A minibinder on the surface of Xanthomonas asparaginase

The binder covers a patch of Xanthomonas asparaginase built from loops, strands and short stretches of helix, where aromatic and aliphatic side chains lie among charged ones. All structures and outcomes described here are computed predictions, and none comes from an experiment.

Target sequence: MEDLLIVTTGGTIDKIYFDDKSDYQIGDPQIGQILKELGVTFRFTVIPIIRKDSLHITQEDRELIRATIQAQPARQVLITHGTDSMVETGKVLQSIADKTIVMTGALNPARFRGSDAEFNIGCAVGAVQTLPAGVYIAMNGRIWNPETVRKNVAANRFEPV

Starting binder sequence: SRPKRMMKKVAKVLENNDKASSEDFDEAERLLEEIIEETEGDEEYRVMRSDAINHLPFVRRLQ

Co-folded model of the target and the binder:
């Protein structure tokens, strides 16, 4: 396994529910601390470039994600992204050659005991080190092709188109 | 606002869910259902509604 690049964009995985004057918000990226606490043996670097719910991610944001990854020497990339528009971003990233890029996120904040966050991260880490070059989504215990998956909002899961 | 107050109550339960009672989870479930209903079609609460939809199965599993 090469050094892992982790790009964070926000989403529910990083959500904080506050008790003060402001609404709930996207906090600091959680994935770095999660991996350190789990004692992973590979090196990784976290680049937090966006702090948005995926419902607020624009096409300009998706191009920023793409350009940031393209500019990095790393060949193994993990992205944390909100689930509602993860597929759209995955389609934009298809133009990147010679990298294995795995997107993941969470349906519940990583701060909630029993959240799906750690499971999804584990699946993504496994996929990123074993799959050929390409763009993938690790959600619901499956590894998806962005071109053939959708989020079923009503069923709260990813499924084939 | 009422949806915001309800979500704050839900978040308090879920952030400390290892110490929450059965009654706390029942209340959180009821509040999430009410948030989802009350915010339907309301662009101001689009993100909160999405979060509530995601949390509802999670709360039900914790019961």
């Amino acid at each position: 396994m090469e050094d892992l690049l982790i790009v964070t964009t926000g989403g529910t995985i990083d959500k904080i529910y506050f008790d003060d004057k402001s609404d709930y918000q996207i906090g600091d990226p959680q994935i770095g601390q999660i991996l350190k606490e789990l004692g992973v043996t590979f090196r990784f670097t976290v680049i937090p470039i966006i702090r948005k719910d995926s419902l607020h991610i624009t096409q300009e944001d998706r191009e920023l994600i793409r350009a940031t990854i393209q500019a990095q020497p790393a060949r193994q990339v993990l992205i944390t992204h909100g689930t509602d528009s993860m597929v759209e971003t995955g389609k934009v990233l298809q133009s990147i050659a010679d990298k294995t890029i795995v997107m993941t996120g969470a349906l519940n904040p990583a701060r909630f005991r029993g959240s799906d966050a750690e499971f999804n991260i584990g699946c993504a880490v496994g996929a990123v080190q074993t799959l050929p070059a390409g763009v993938y989504i690790a959600m619901n215990g499956r590894i998806w092709n962005p071109e053939t998956v959708r989020k079923n909002v009503a069923a709260n899961r990813f499924e084939p188109v | 606002s009422r949806p915001k107050r309800m979500m704050k109550k839900v978040a308090k339960v879920l952030e400390n869910n290892d110490k929450a009672s059965s009654e706390d989870f029942d209340e959180a479930e009821r509040l999430l259902e009410e948030i989802i209903e009350e915010t339907e079609g309301d662009e101001e609460y689009r993100v909160m509604r999405s979060d509530a939809i995601n949390h509802l199965p999670f709360v039900r599993r914790l019961q």

The binder has 63 residues and three helices. Its first helix and the following loop meet target Y17, D23, Y24, F112 and R113, while its third helix runs from target D53, L55 and H56 past D84 to the loop spanning L107 to G114. Substitutions always refer to the binder. Each variant is built on and compared with the reference, the best design up to that point, which is initially the starting binder.

K4Q+N17K+H55S is computed to be strongly unfavorable. In the third helix, binder H55 hydrogen-bonds to target Y17 and N108 and rests against P109, whereas the short serine only grazes N108. Binder Q4 gives up a salt bridge to target D23, and binder K17 a hydrogen bond to the target R113 backbone. Any of these losses could contribute.

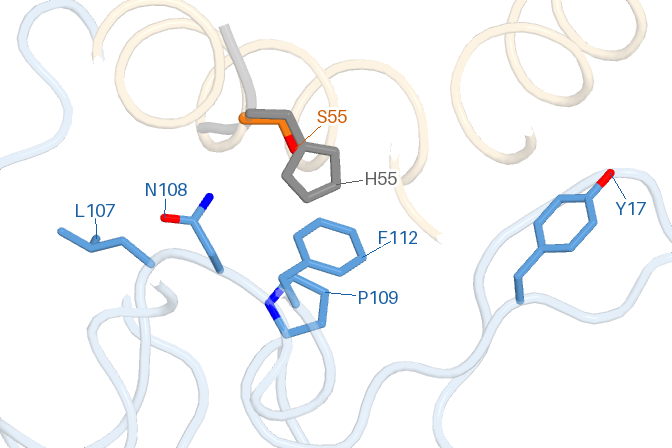
H55S is shown near target Y17, N108 and P109, with the old side chain gray, the new one orange and target residues blue. Dashes in these pictures mark polar contacts in a single prediction; the text follows the consensus of the predictions, so the two can differ.

A large unfavorable change is computed for S50M+N54Y+H55V, all in the third helix. Binder Y54 gains hydrogen bonds to target D84 and K151, but M50 loses the serine's bond to D84. Binder V55 touches target F112 and has no polar group to replace the histidine's bonds. The tyrosine's new contacts apparently cannot compensate.

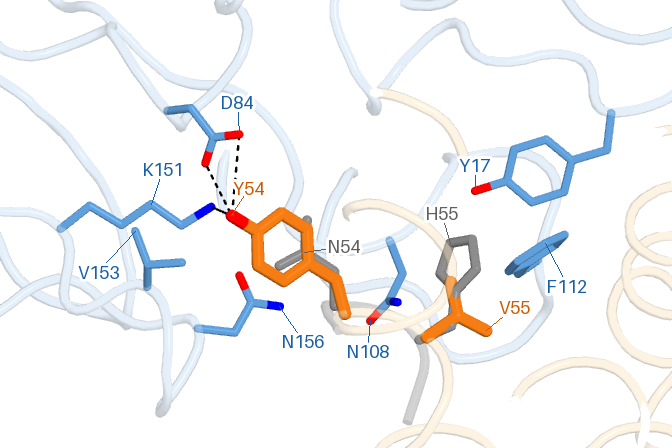
N54Y and H55V are shown with target D84, N108, F112 and K151.

V47E+M48L is computed to be unfavorable. Binder V47 nestles among target D53, L55 and H56. Glutamate there hydrogen-bonds to H56, but leaves L55 and brings a negative charge close to D53, a plausible source of repulsion. Binder L48 preserves the methionine's contacts with target Y24.

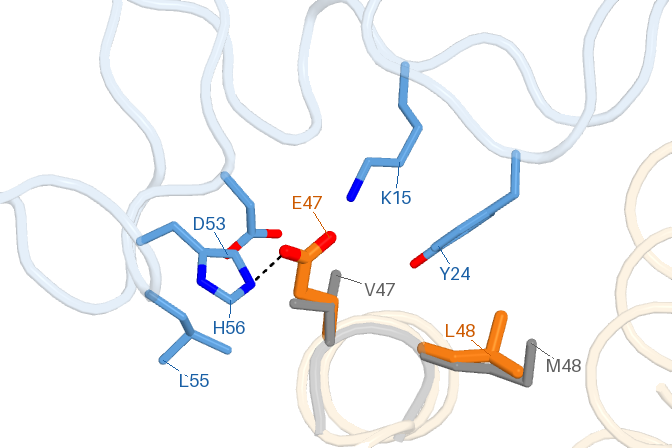
V47E and M48L are shown with target Y24, D53, L55 and H56.

For E15D+R46S the computed effect is essentially neutral, and the reference stays. In the first helix, binder D15 exchanges a hydrogen bond to the target Y17 backbone for a salt bridge to R111. Binder S46 largely withdraws from target L55, suggesting that this contact is dispensable or that its loss is offset.

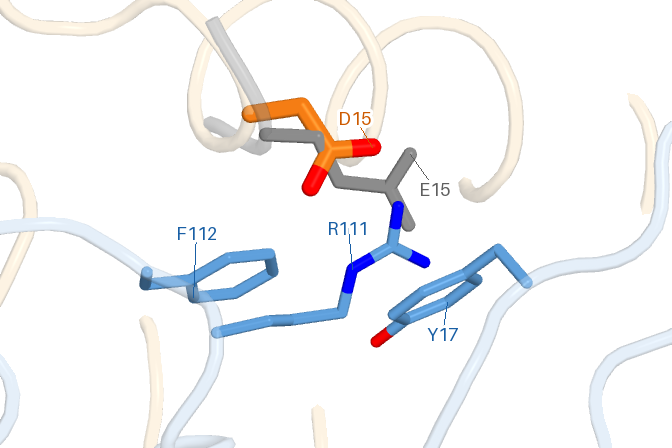
E15D is shown with target Y17, R111 and F112.

M48A+F58L is computed to be favorable and becomes the reference. Binder A48 drops the methionine's contacts with target Y24, while L58 occupies the phenylalanine's site against target N108, F112 and G114. Binder A11 now reaches target Y24, and the binder N54 backbone bonds to target N108, although binder D51 and H55 lose hydrogen bonds. Removing the methionine may let the helices settle differently, but neither substitution is isolated.

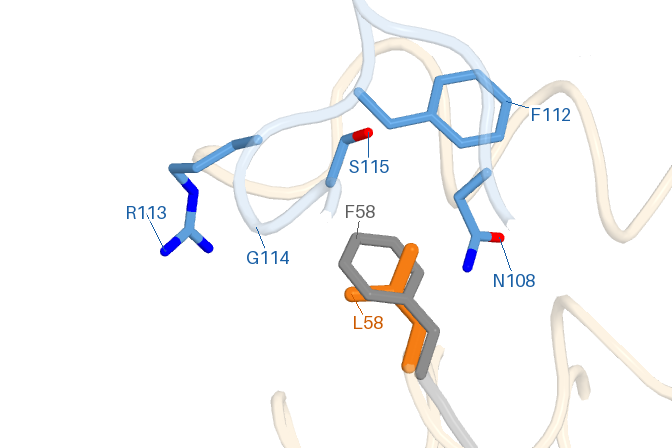
F58L is shown with target N108, F112 and G114.

L14Y+R46L is computed to be markedly unfavorable. Binder Y14 lies against target F112 as leucine did, and binder L46 scarcely reaches target L55. Binder contacts with target Y17, N108 and R113 are lost elsewhere. Since an earlier variant tolerated loosening position 46, the bulkier tyrosine is a reasonable suspect.

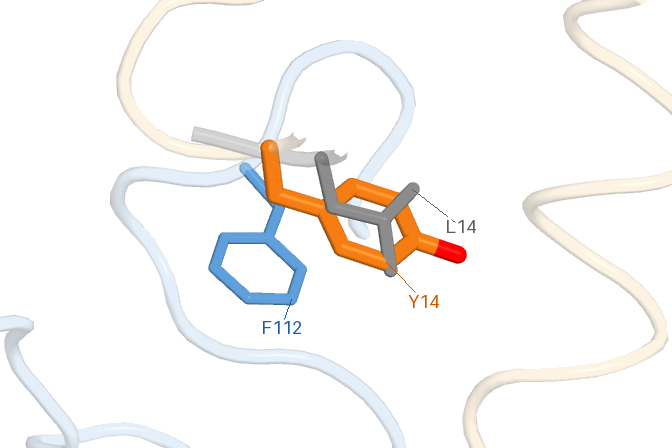
L14Y is shown beside target F112.

With H55D+L58M+R61Y, the computed result is highly unfavorable. In this reference, binder H55 hydrogen-bonds to target Y24 and N108, and aspartate keeps only the Y24 bond. Binder Y61 loses the arginine's bond to the target G114 backbone. Binder M58 extends to target S115, which seems a poor return for these polar losses.

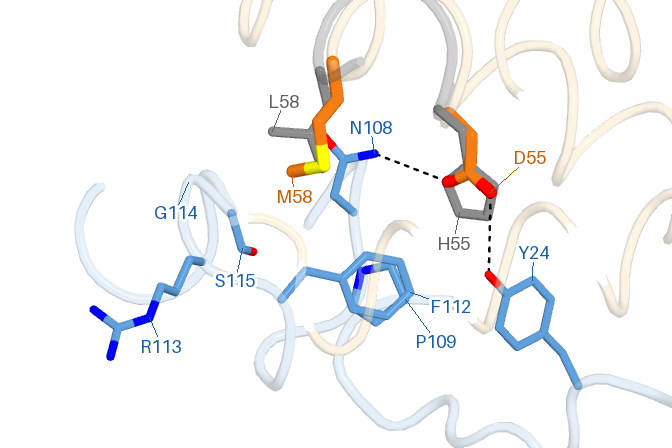
H55D and L58M are shown with target Y24, N108, F112 and S115.

M7W+L14Y+H55S is also computed to be strongly unfavorable. Binder W7 shifts from target Y24 to F112, which binder Y14 also touches. Binder S55 retains a hydrogen bond to target N108 but loses Y24, and the binder's first loop releases target R113. Two large rings beside F112 may displace that loop.

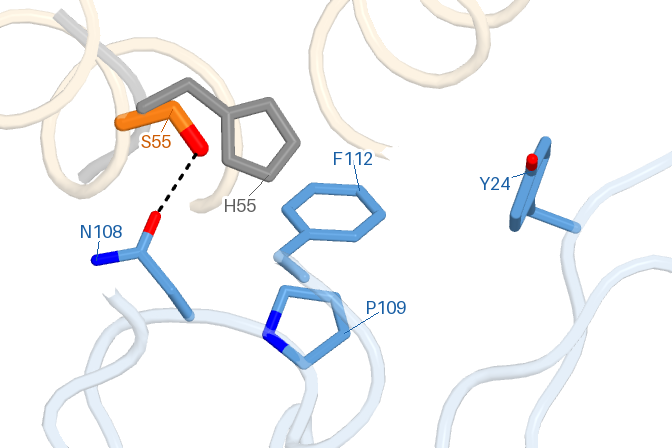
H55S is shown with target Y24, N108 and P109.

The pair R46E+P57E is computed to be unfavorable. Binder E46 maintains contact with target L55, and binder E57 approaches target N156 more closely than proline did. Binder R61 loses its bond to target G114, but other contacts appear, so the contacts offer no clear explanation.

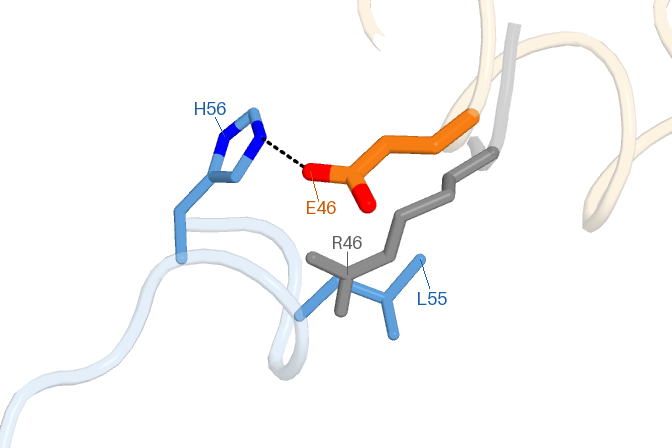
R46E is shown with target L55 and H56.

E38K+N54D+L58F is computed to be favorable, and all three substitutions are carried forward. Binder D54 stays against target L107 and gains a salt bridge to K151 and a hydrogen bond to N156, which may outweigh its proximity to the acidic D84. Binder F58 restores a ring against target N108, F112 and G114. Position 38, in the second helix, makes no lasting contact with the target before or after. The credit cannot be divided.

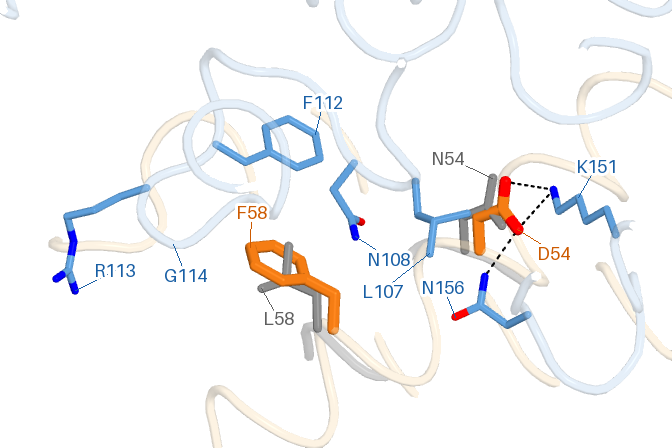
N54D and L58F are shown with target L107, F112, K151 and N156.

A strongly unfavorable outcome is computed for E15D+D54E. Binder D15 keeps the salt bridge to target R111 but loses Y17 and F112. The longer binder E54 still pairs with target K151, yet bonds to T12 and T83 in place of N156. Both charges are conserved, so side-chain reach probably matters at one or both sites.

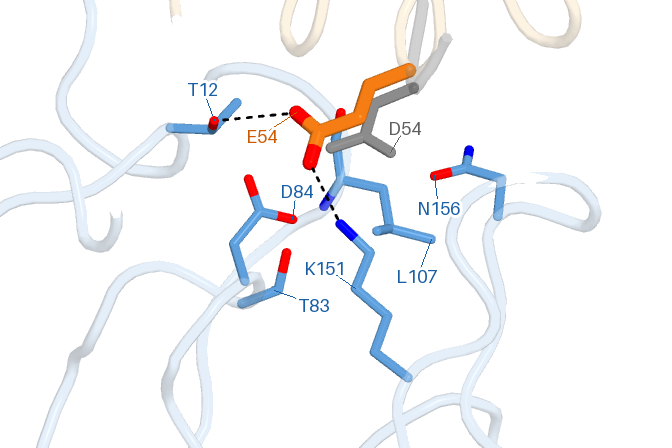
D54E is shown with target T12, T83, K151 and N156.

L14F+H55L+P57T is computed to be very unfavorable. Binder F14 and T57 keep their predecessors' partners, target F112 and N156 respectively. Binder L55 turns to target F112, abandoning hydrogen bonds to Y24, N108 and the L107 backbone. Hydrophobic bulk appears to be a poor replacement for a ring that can both donate and accept hydrogen bonds.

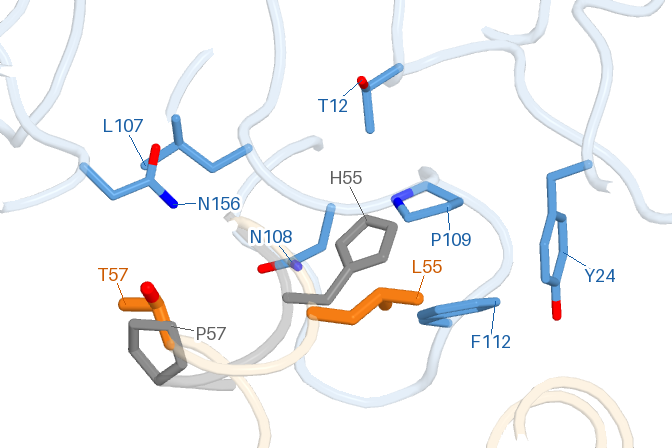
H55L and P57T are shown with target Y24, L107, N108, F112 and N156.

For N17H+R46E, the computed change is large and unfavorable. In the first loop, binder H17 preserves the bond to the target R113 backbone and adds contact with that residue. Binder E46 only brushes target L55 and H56, and the first helix rearranges its contacts with target Y17 and Y24. The local changes do not explain so large a penalty.

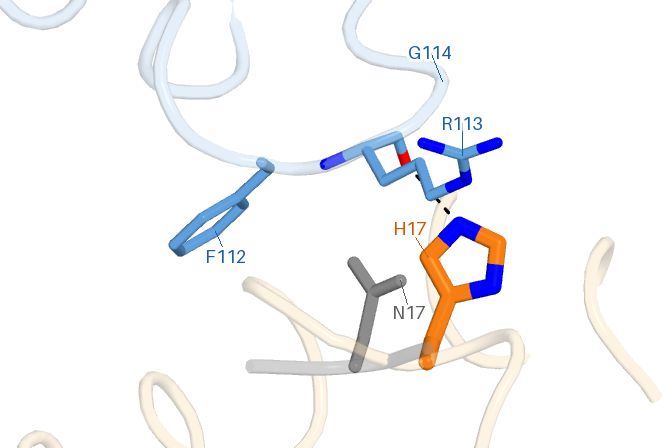
N17H is shown with target F112, R113 and G114.

K8E+F58L is computed to be unfavorable. In the first helix, binder position 8 moves from target D23 to F18, plausibly because glutamate is repelled by the aspartate. Binder L58 keeps the same partners with a smaller side chain, while binder K12 and E15 no longer lie against target Y17. Either substitution could be responsible.

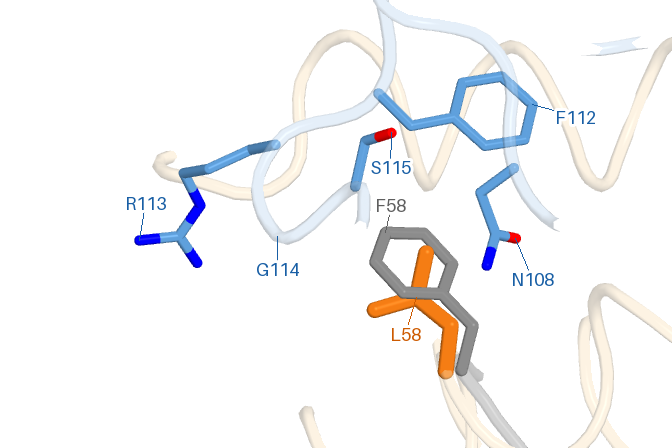
F58L is shown with target N108, F112 and G114.

E15Q+D24E is computed to be favorable, giving a new reference. Binder Q15 keeps the hydrogen bond to the target Y17 backbone and lies against Y17, R111 and F112, although the salt bridge to R111 is gone. Length and hydrogen bonding may therefore count for more than charge. Binder position 24 stays off the interface, but glutamate could help by stabilizing the second helix.

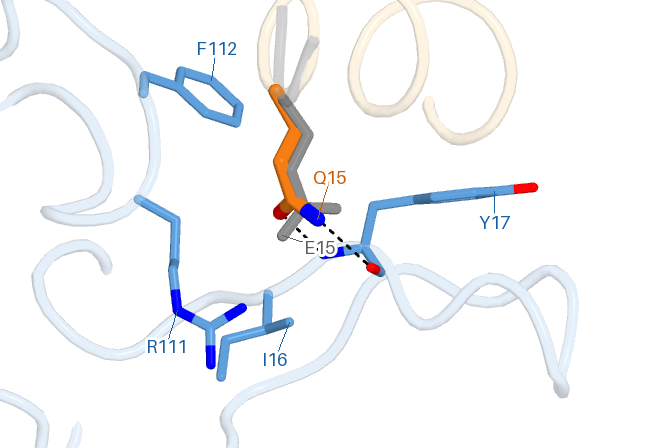
E15Q is shown with target Y17, R111 and F112.

K12Y+F58V is computed to be sharply unfavorable. Binder Y12 takes over the lysine's contact with target Y17. Binder V58 still meets target N108 and G114 but falls short of F112, and binder N17 loses its bond to target R113. Valine is probably too small for this site, and its branching suits a helix poorly.

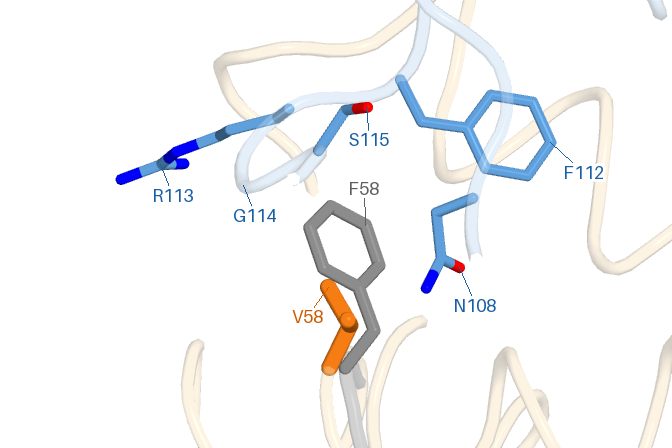
F58V is shown with target N108, F112 and G114.

The computed effect of V47S+I53N is strongly unfavorable. Binder S47 retreats from target D53, L55 and H56. Binder N53 gives up the isoleucine's close contact with target V153 and its backbone bond to N156. Replacing nonpolar side chains with polar ones seems to loosen the third helix at both sites.

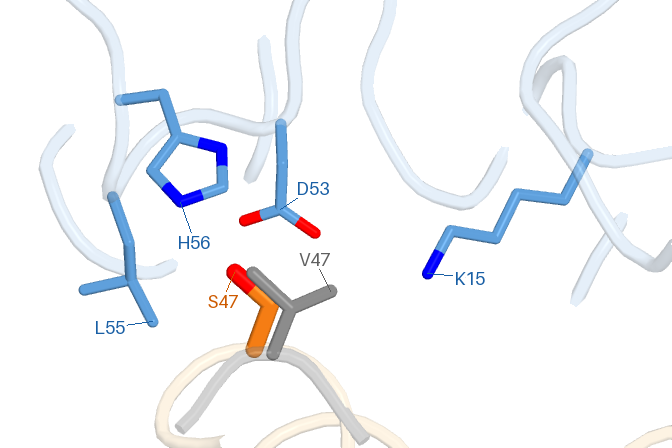
V47S is shown with target D53, L55 and H56.

A11V+Q15S+V47L is likewise computed to be highly unfavorable. Binder V11 and L47 keep their partners despite added bulk, but binder S15 loses target Y17 and R111 and hardly reaches F112. Binder K8 also loses its salt bridge to target D23. The shortened side chain is the clearest deficit, though crowding may contribute.

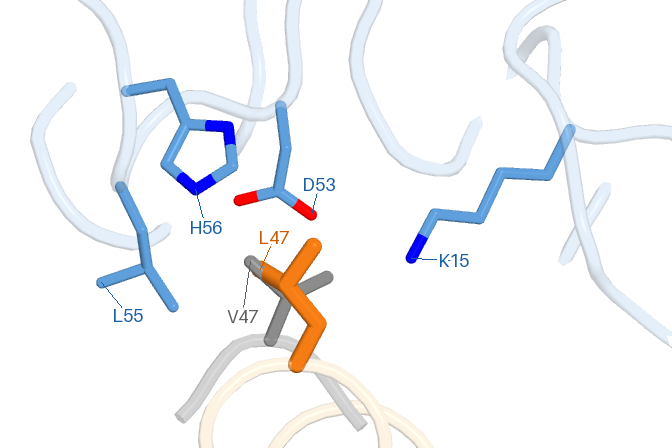
V47L is shown with target D53, L55 and H56.

Q15E+E43P+F58L is computed to be unfavorable by a wide margin. Binder E15 regains the salt bridge to target R111 but sits less closely against Y17. Binder L58 keeps the phenylalanine's partners, and binder K8 leaves target D23. Binder P43 makes no direct contact, though it could constrain the loop before the third helix. The contacts do not single out a cause.

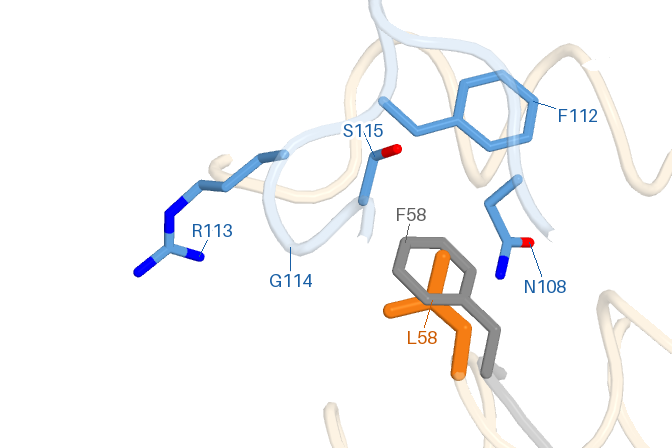
F58L is shown with target N108, F112 and G114.

The best design overall carries E15Q+D24E+E38K+M48A+N54D, with F58 restored. It is computed to be far more favorable than the starting binder, and its interface is predicted with confidence.

Final binder sequence: SRPKRMMKKVAKVLQNNDKASSEEFDEAERLLEEIIEKTEGDEEYRVARSDAIDHLPFVRRLQ

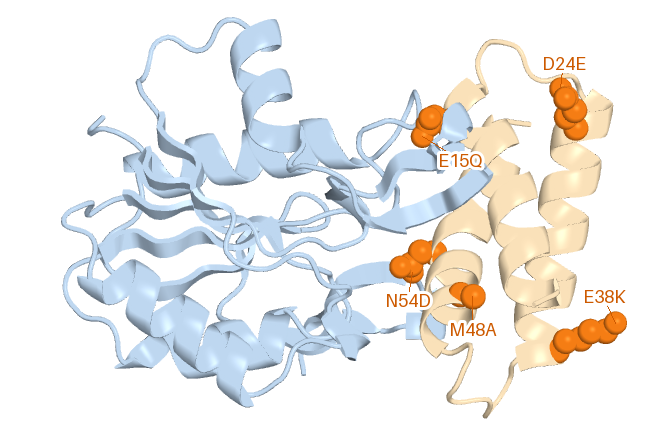
The final complex is shown with the target pale blue, the binder pale orange and side chains that differ from the start as orange spheres.

On this target, the predictions favor a third helix with histidine at binder position 55, hydrogen-bonding to target Y24 and N108. Every variant replacing it is strongly unfavorable, although each carries other substitutions too. They also favor aspartate at binder position 54, facing target K151 and N156, and nonpolar V47 and I53, facing target L55 and V153 respectively. Binder position 58 appears to need enough hydrophobic bulk to reach target F112, with phenylalanine retained and leucine workable in one setting. Binder position 48 can be small.

Along the first helix and its loop, the predictions favor binder K8 opposite target D23, compact A11 against target Y17 and Y24, L14 beside target F112, and N17 bonding to the target R113 backbone. Binder position 15 suits glutamine, which spans target Y17, R111 and F112. They discourage aromatic rings at binder position 14, acidic groups at positions 8 and 47, and small polar replacements for the third helix's nonpolar contacts. Because these preferences come from combined substitutions, each remains an inference about predicted binding.